# Side-chain swaps in a minibinder for a CBS domain-containing protein

The starting design is an 86-residue minibinder modelled against a CBS domain-containing protein from Propionispora, possibly a single domain of it.

Target: MAVKKIMTSERVYTTVSVQRAERIAEECGVGLVLVEAEVKSGNKYMNDFEVAGPVGNVEKFLVRLKDVEVL

Starting design: MEEIRLEFIGEDDKKSKIRIRVESPKDVRSVFVLVTFKVLELGGTPNIKPDGKKSFIVSLPREYAPSLVEFLKEHFNVKITIEREN

Modelled complex:
Amino acid sequence: MAVKKIMTSERVYTTVSVQRAERIAEECGVGLVLVEAEVKSGNKYMNDFEVAGPVGNVEKFLVRLKDVEVL
Amino acid sequence: MEEIRLEFIGEDDKKSKIRIRVESPKDVRSVFVLVTFKVLELGGTPNIKPDGKKSFIVSLPREYAPSLVEFLKEHFNVKITIEREN
Repeated sequence: MAVKKIMTSERVYTTVSVQRAERIAEECGVGLVLVEAEVKSGNKYMNDFEVAGPVGNVEKFLVRLKDVEVL
Repeated sequence: MEEIRLEFIGEDDKKSKIRIRVESPKDVRSVFVLVTFKVLELGGTPNIKPDGKKSFIVSLPREYAPSLVEFLKEHFNVKITIEREN
């Protein structure tokens, strides 16, 4: 029996494109699903994702995503 | 029970690809989390990517696909679609 990993899931709203978020998720080793596309938030459109996986990997994904989003 | 649709879209001697489609937008998150956690439990990598809204594609070792399907049947009303050749 393998060592149990702590797993988590997070809801993410971001202006990052589906394609770019997918690439980041693959690199971080997390699962990603698009819940809703182009949700209006103020005067911007954002993608609504759910990300899931080992907690460390999810944390890396969130950091990478925010680094890209600022632009 | 919520209905989900599973479509086997690819298979080789090592891996199976399954498209999972959810009819309700709110249910896609719970299905996705359950699938991801089950794949990790089976010892696979959570290779799960978006396939438009309410749909995602799971790639996992071929030998794990039956276990995932049976697990999902315990939680959802599973409809399986197999593409006919031609």

The binder's first helix lies across the target's strands, with F32 against target G31, L32, V33, E50, V51 and A52. Its third strand runs alongside target L32, placing P50 near the target's helix.

All structures here are computed rather than measured, so every effect on binding is a prediction. Residues belong to the binder unless marked as the target's. Each variant is built on and compared with the reference, the best design so far.

## F32M

Q: Can methionine stand in for the ring at position 32?

A: F32M is predicted to bind worse. The broad contact across the target's strands gives way to an uncertain placement, suggesting that a flexible chain fills this surface less well than a flat ring.

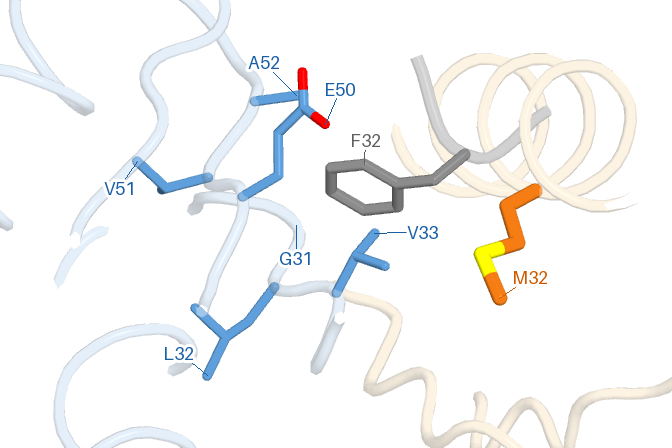
F32M beside target G31–V33 and E50–A52, with the old side chain gray, the new one orange and target residues blue. The close-ups each come from a single predicted structure, whose polar contacts are dashed; the description keeps to bonds found in a majority of the models.

## R29K

Q: Are arginine and lysine interchangeable here?

A: R29K brings a large predicted loss. R29 rests against target V35 and forms a salt bridge with target E50, despite nearby target R11. Lysine keeps the charge but yields no reliable binding arrangement, so arginine's reach or broad tip may matter.

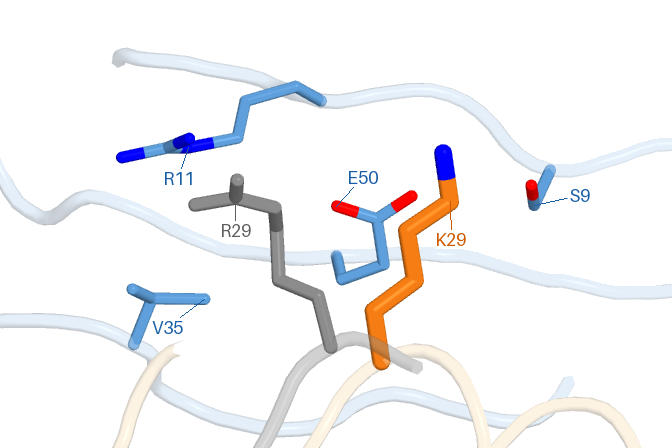
R29K with target S9, R11, V35 and E50.

## R29Q, F37Q, P46E, I48L

Q: What follows from changing these interface positions together?

A: The variant is expected to reduce affinity sharply. It removes the charge that pairs with target E50, the ring against target M7 and T8, and the proline against target G29 and V30. Its position becomes uncertain, and no swap can be singled out.

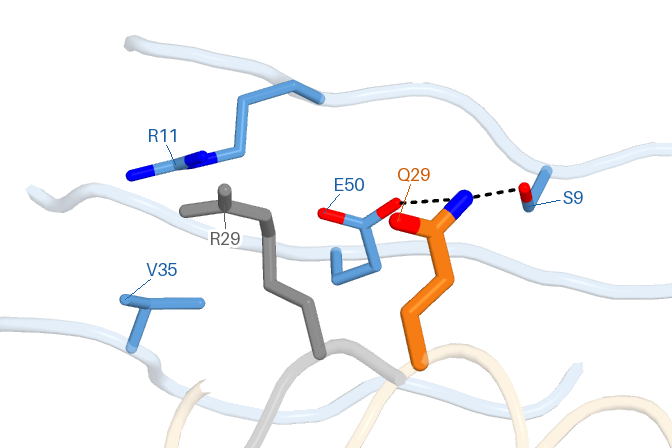
R29Q with target S9, R11, V35 and E50.

## K14E

Q: Does reversing a loop charge matter?

A: K14E comes out far behind in the prediction. K14 has no lasting contact with the target, yet the variant cannot be placed with confidence. The contacts do not explain this.

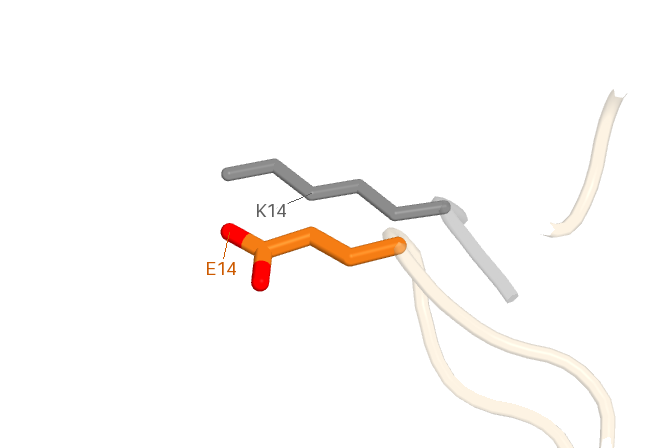
K14E, with no target residue close enough to draw.

## I48F

Q: How does an aromatic residue fare on the third strand?

A: I48F is predicted to impair binding. I48 makes a backbone hydrogen bond with target L32, while the variant has no dependable placement. The bulkier ring may disturb the strand pairing.

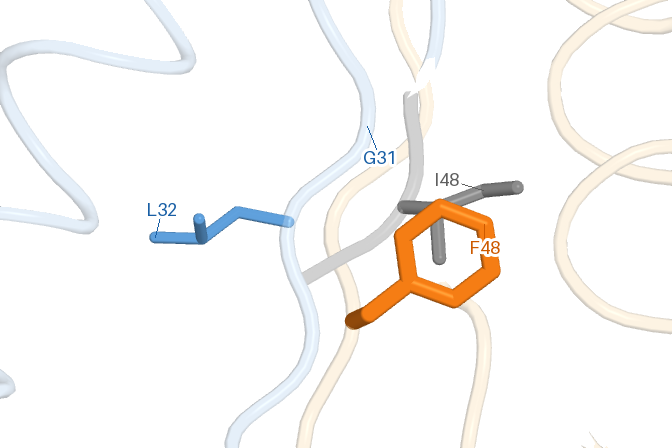
I48F with target G31 and L32.

## T36V

Q: What happens when threonine's hydroxyl becomes a methyl?

A: T36V gives a predicted gain and becomes the reference. Valine keeps the contact with target A52 and adds target M7, a nonpolar setting that probably suits a methyl better. T45 now meets target G29, and P46 gains a backbone hydrogen bond with target G31, although F37 loses target T8.

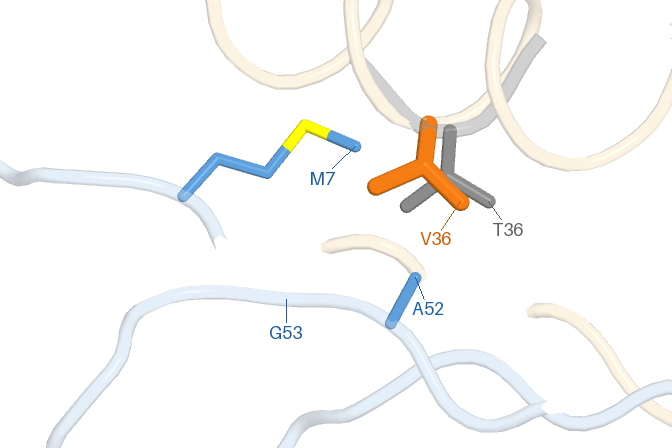
T36V with target M7, A52 and G53.

## V33I

Q: What does an extra carbon do at position 33?

A: Predicted binding is essentially unchanged, and the reference stays. Valine only grazes target M7 and S9. Isoleucine sits against target S9, but greasy contact with this polar residue apparently adds little.

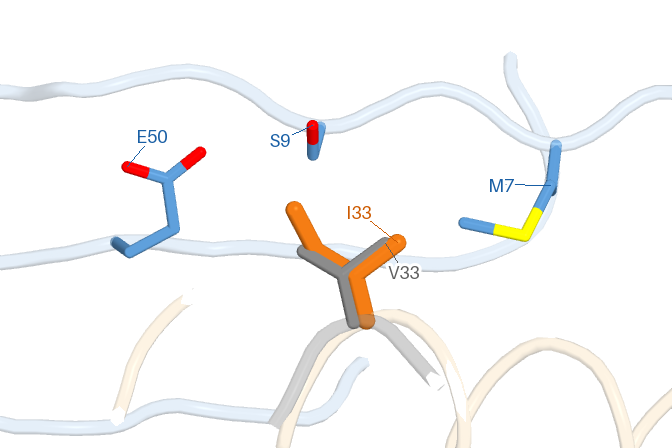
V33I with target M7, S9 and E50.

## R5K, P25K, L40I, G44A

Q: How do these swaps fare together?

A: The result is a large predicted loss. I40 keeps leucine's contacts with target M7, G53 and P54, and the other swapped positions remain out of steady contact. K49 gains a salt bridge with target E26, but V36 loses target M7 and P46 loses its hydrogen bond with target G31. Those losses may matter, though the responsible swap is unclear.

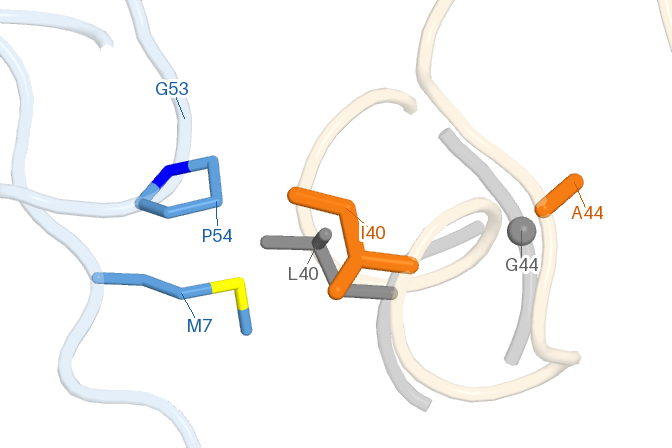
L40I and G44A with target M7, G53 and P54.

## F37Y, L40F, I48V, P50L

Q: What comes of reshaping both helix and strand?

A: This variant is predicted to bind much worse. Y37 leans on target M7, F40 trades target G53 for target K5, and L50 adds a backbone hydrogen bond to target E22. However, V48 lacks the backbone bond with target L32, and V36, T45 and P46 each lose a contact. Weakened strand pairing may outweigh the additions.

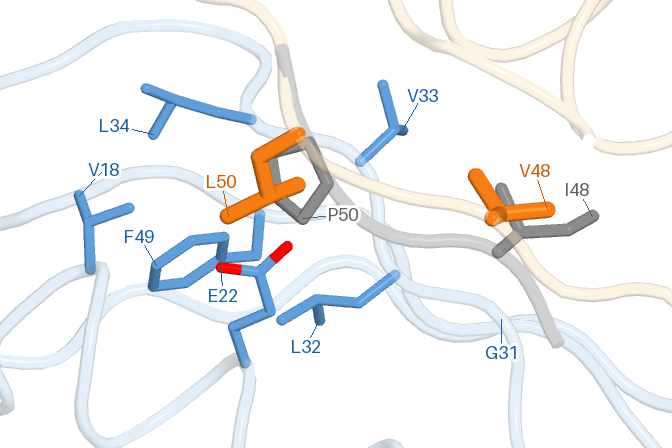
P50L and I48V with target V18, E22, G31–L34 and F49.

## R29N, K49L, P50K, S55N

Q: How does the interface respond to this mix of polarity changes?

A: The variant falls far behind in the prediction, with no trustworthy placement. It shortens R29, removes K49's charge beside target E22, and puts a charge where P50 meets target V18, L32, V33 and L34. Any of these could contribute.

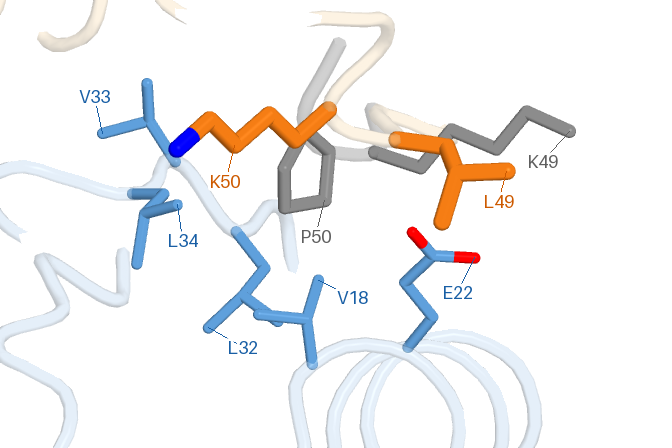
P50K and K49L, laid onto the earlier design's pose, with target V18, E22 and L32–L34.

## F32L

Q: Can leucine do the job of phenylalanine?

A: F32L is expected to reduce affinity greatly. Leucine keeps most of the ring's neighbours but loses target L32. R29 shifts from target V35 to hydrogen-bond with target S9, I48 picks up target G31, and V36 loses target A52. As with methionine, the ring's shape seems hard to replace.

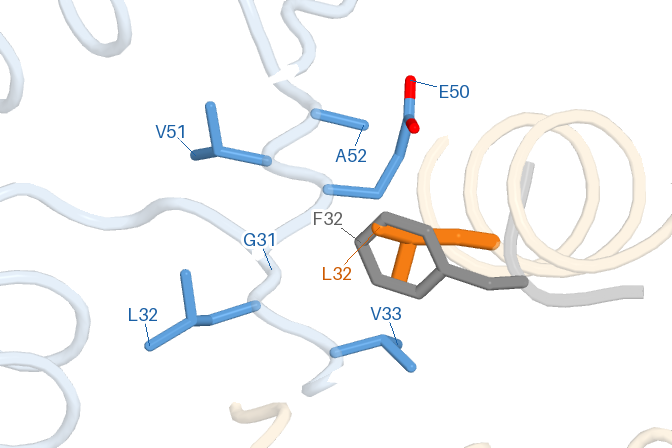
F32L with target G31–V33 and E50–A52.

## V28F, R29I, F32M, V33A

Q: What does rebuilding this stretch of helix do?

A: It is predicted to impair binding severely. The binder sits differently: I29 and A33 meet target V33 and E50, M32 retains only target V33, and F28 makes no steady contact. Losing both R29 and F32 plausibly explains the shift.

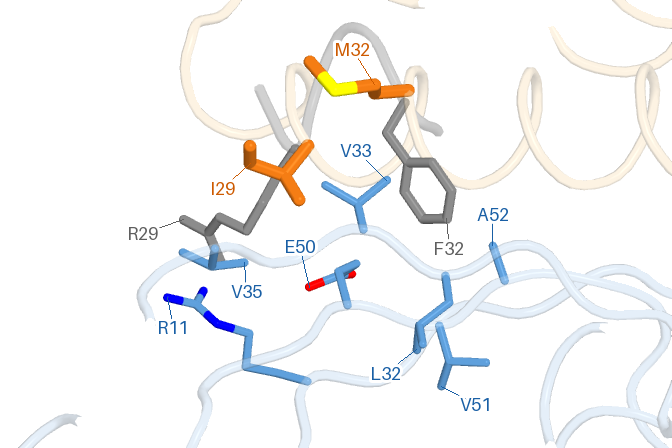
F32M and R29I with target R11, L32, V33, V35 and E50–A52.

## V33R, I48V, K49R, L60I

Q: What do two arginines and two aliphatic swaps bring?

A: The variant is expected to enhance affinity and becomes the reference. R33 reaches target S9 and forms a salt bridge with target E50, which valine cannot do. V48 keeps the backbone bond with target L32, R49 still meets target E22, and I60 makes no steady contact. The salt bridge is a plausible cause, but no variant isolates it.

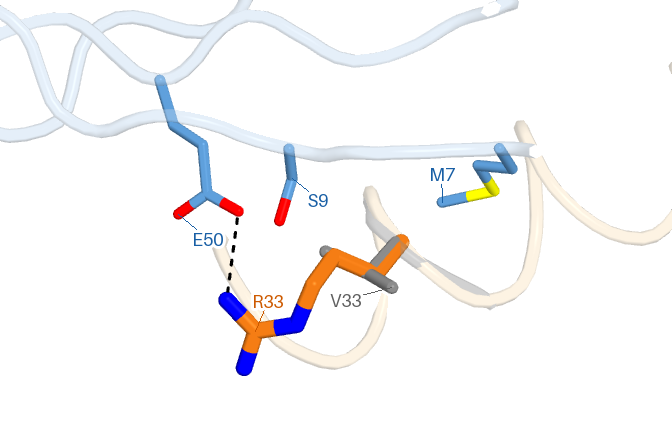
V33R with target M7, S9 and E50.

## E3R, V28L, S30E, E85L

Q: What happens with swaps mostly outside the interface?

A: This set comes out ahead in the prediction and is carried forward as the reference. Position 28 trades contact with target V33 for a light brush with target L34 and V35, and K53 loses its packing against target E36. The other swapped positions have no steady target contact, so the contacts leave the gain unexplained.

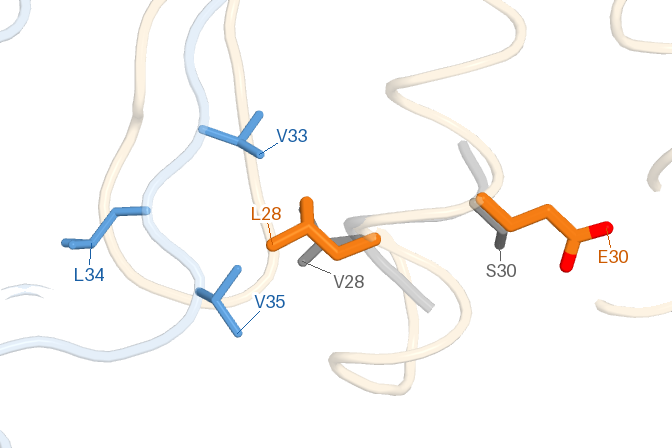
V28L and S30E with target V33, L34 and V35.

## L34G, V36G, F37K, R49F

Q: How does the design respond to glycines in its helix, alongside these other swaps?

A: The predicted loss is large, and the binder's position becomes uncertain. The swaps remove the valine against target M7 and A52, the ring against target V3, and the arginine beside target E22. Glycines may also destabilize the helix, but these effects cannot be separated.

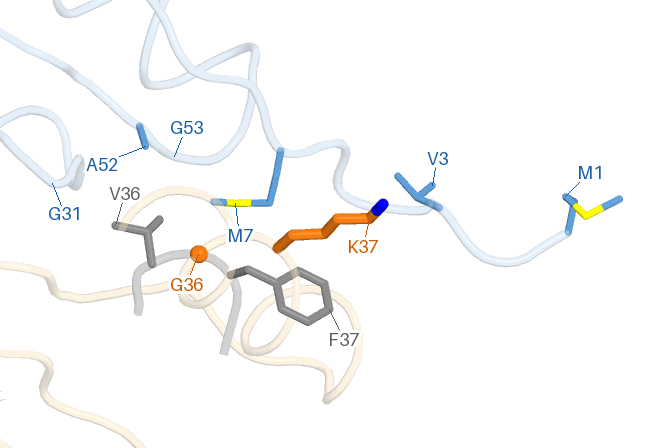
V36G and F37K with target M1, V3, M7, G31, A52 and G53.

## P25K

Q: What does lysine at position 25 do by itself?

A: P25K is predicted to bind about as well as the reference and is not kept. Proline makes no steady contact, whereas lysine touches target V35 and forms a salt bridge with target E36. The cost of desolvating those charges may offset their attraction.

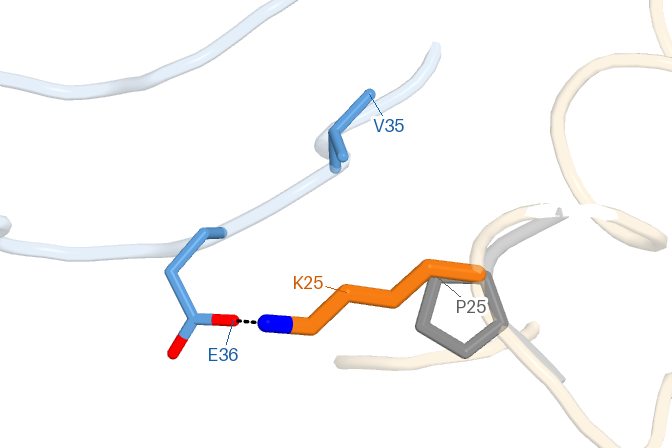
P25K with target V35 and E36.

## The final design

The best design carries E3R, V28L, S30E, V33R, T36V, I48V, K49R, L60I and E85L. It is predicted to bind far better than the start, with a confidently modelled interface.

Final design: MERIRLEFIGEDDKKSKIRIRVESPKDLREVFRLVVFKVLELGGTPNVRPDGKKSFIVSIPREYAPSLVEFLKEHFNVKITIERLN

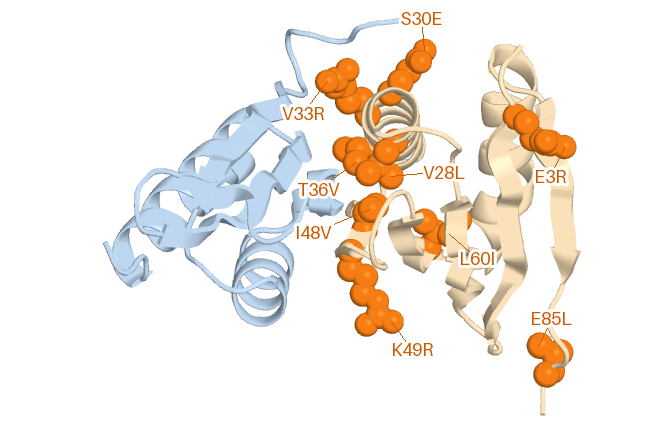
The final complex, with the target pale blue, the binder pale orange and side chains that differ from the start as orange spheres.

## What this target wants

The predictions favor an aromatic ring at position 32 across the target's strands, arginine at 29 beside target E50, and a small nonpolar side chain at 36 against target M7 and A52. With less direct evidence, they favor a second arginine at 33 reaching target E50.

The best design also keeps L40 against target M7, G53 and P54, and P50 against target V18, E22 and L32–L34. P46 and a compact branched residue at 48 supply backbone bonds to target G31 and L32.

The predictions argue against methionine or leucine at 32, lysine at 29, phenylalanine at 48 and glutamate at 14. They also caution that an added contact, even a salt bridge, need not improve binding.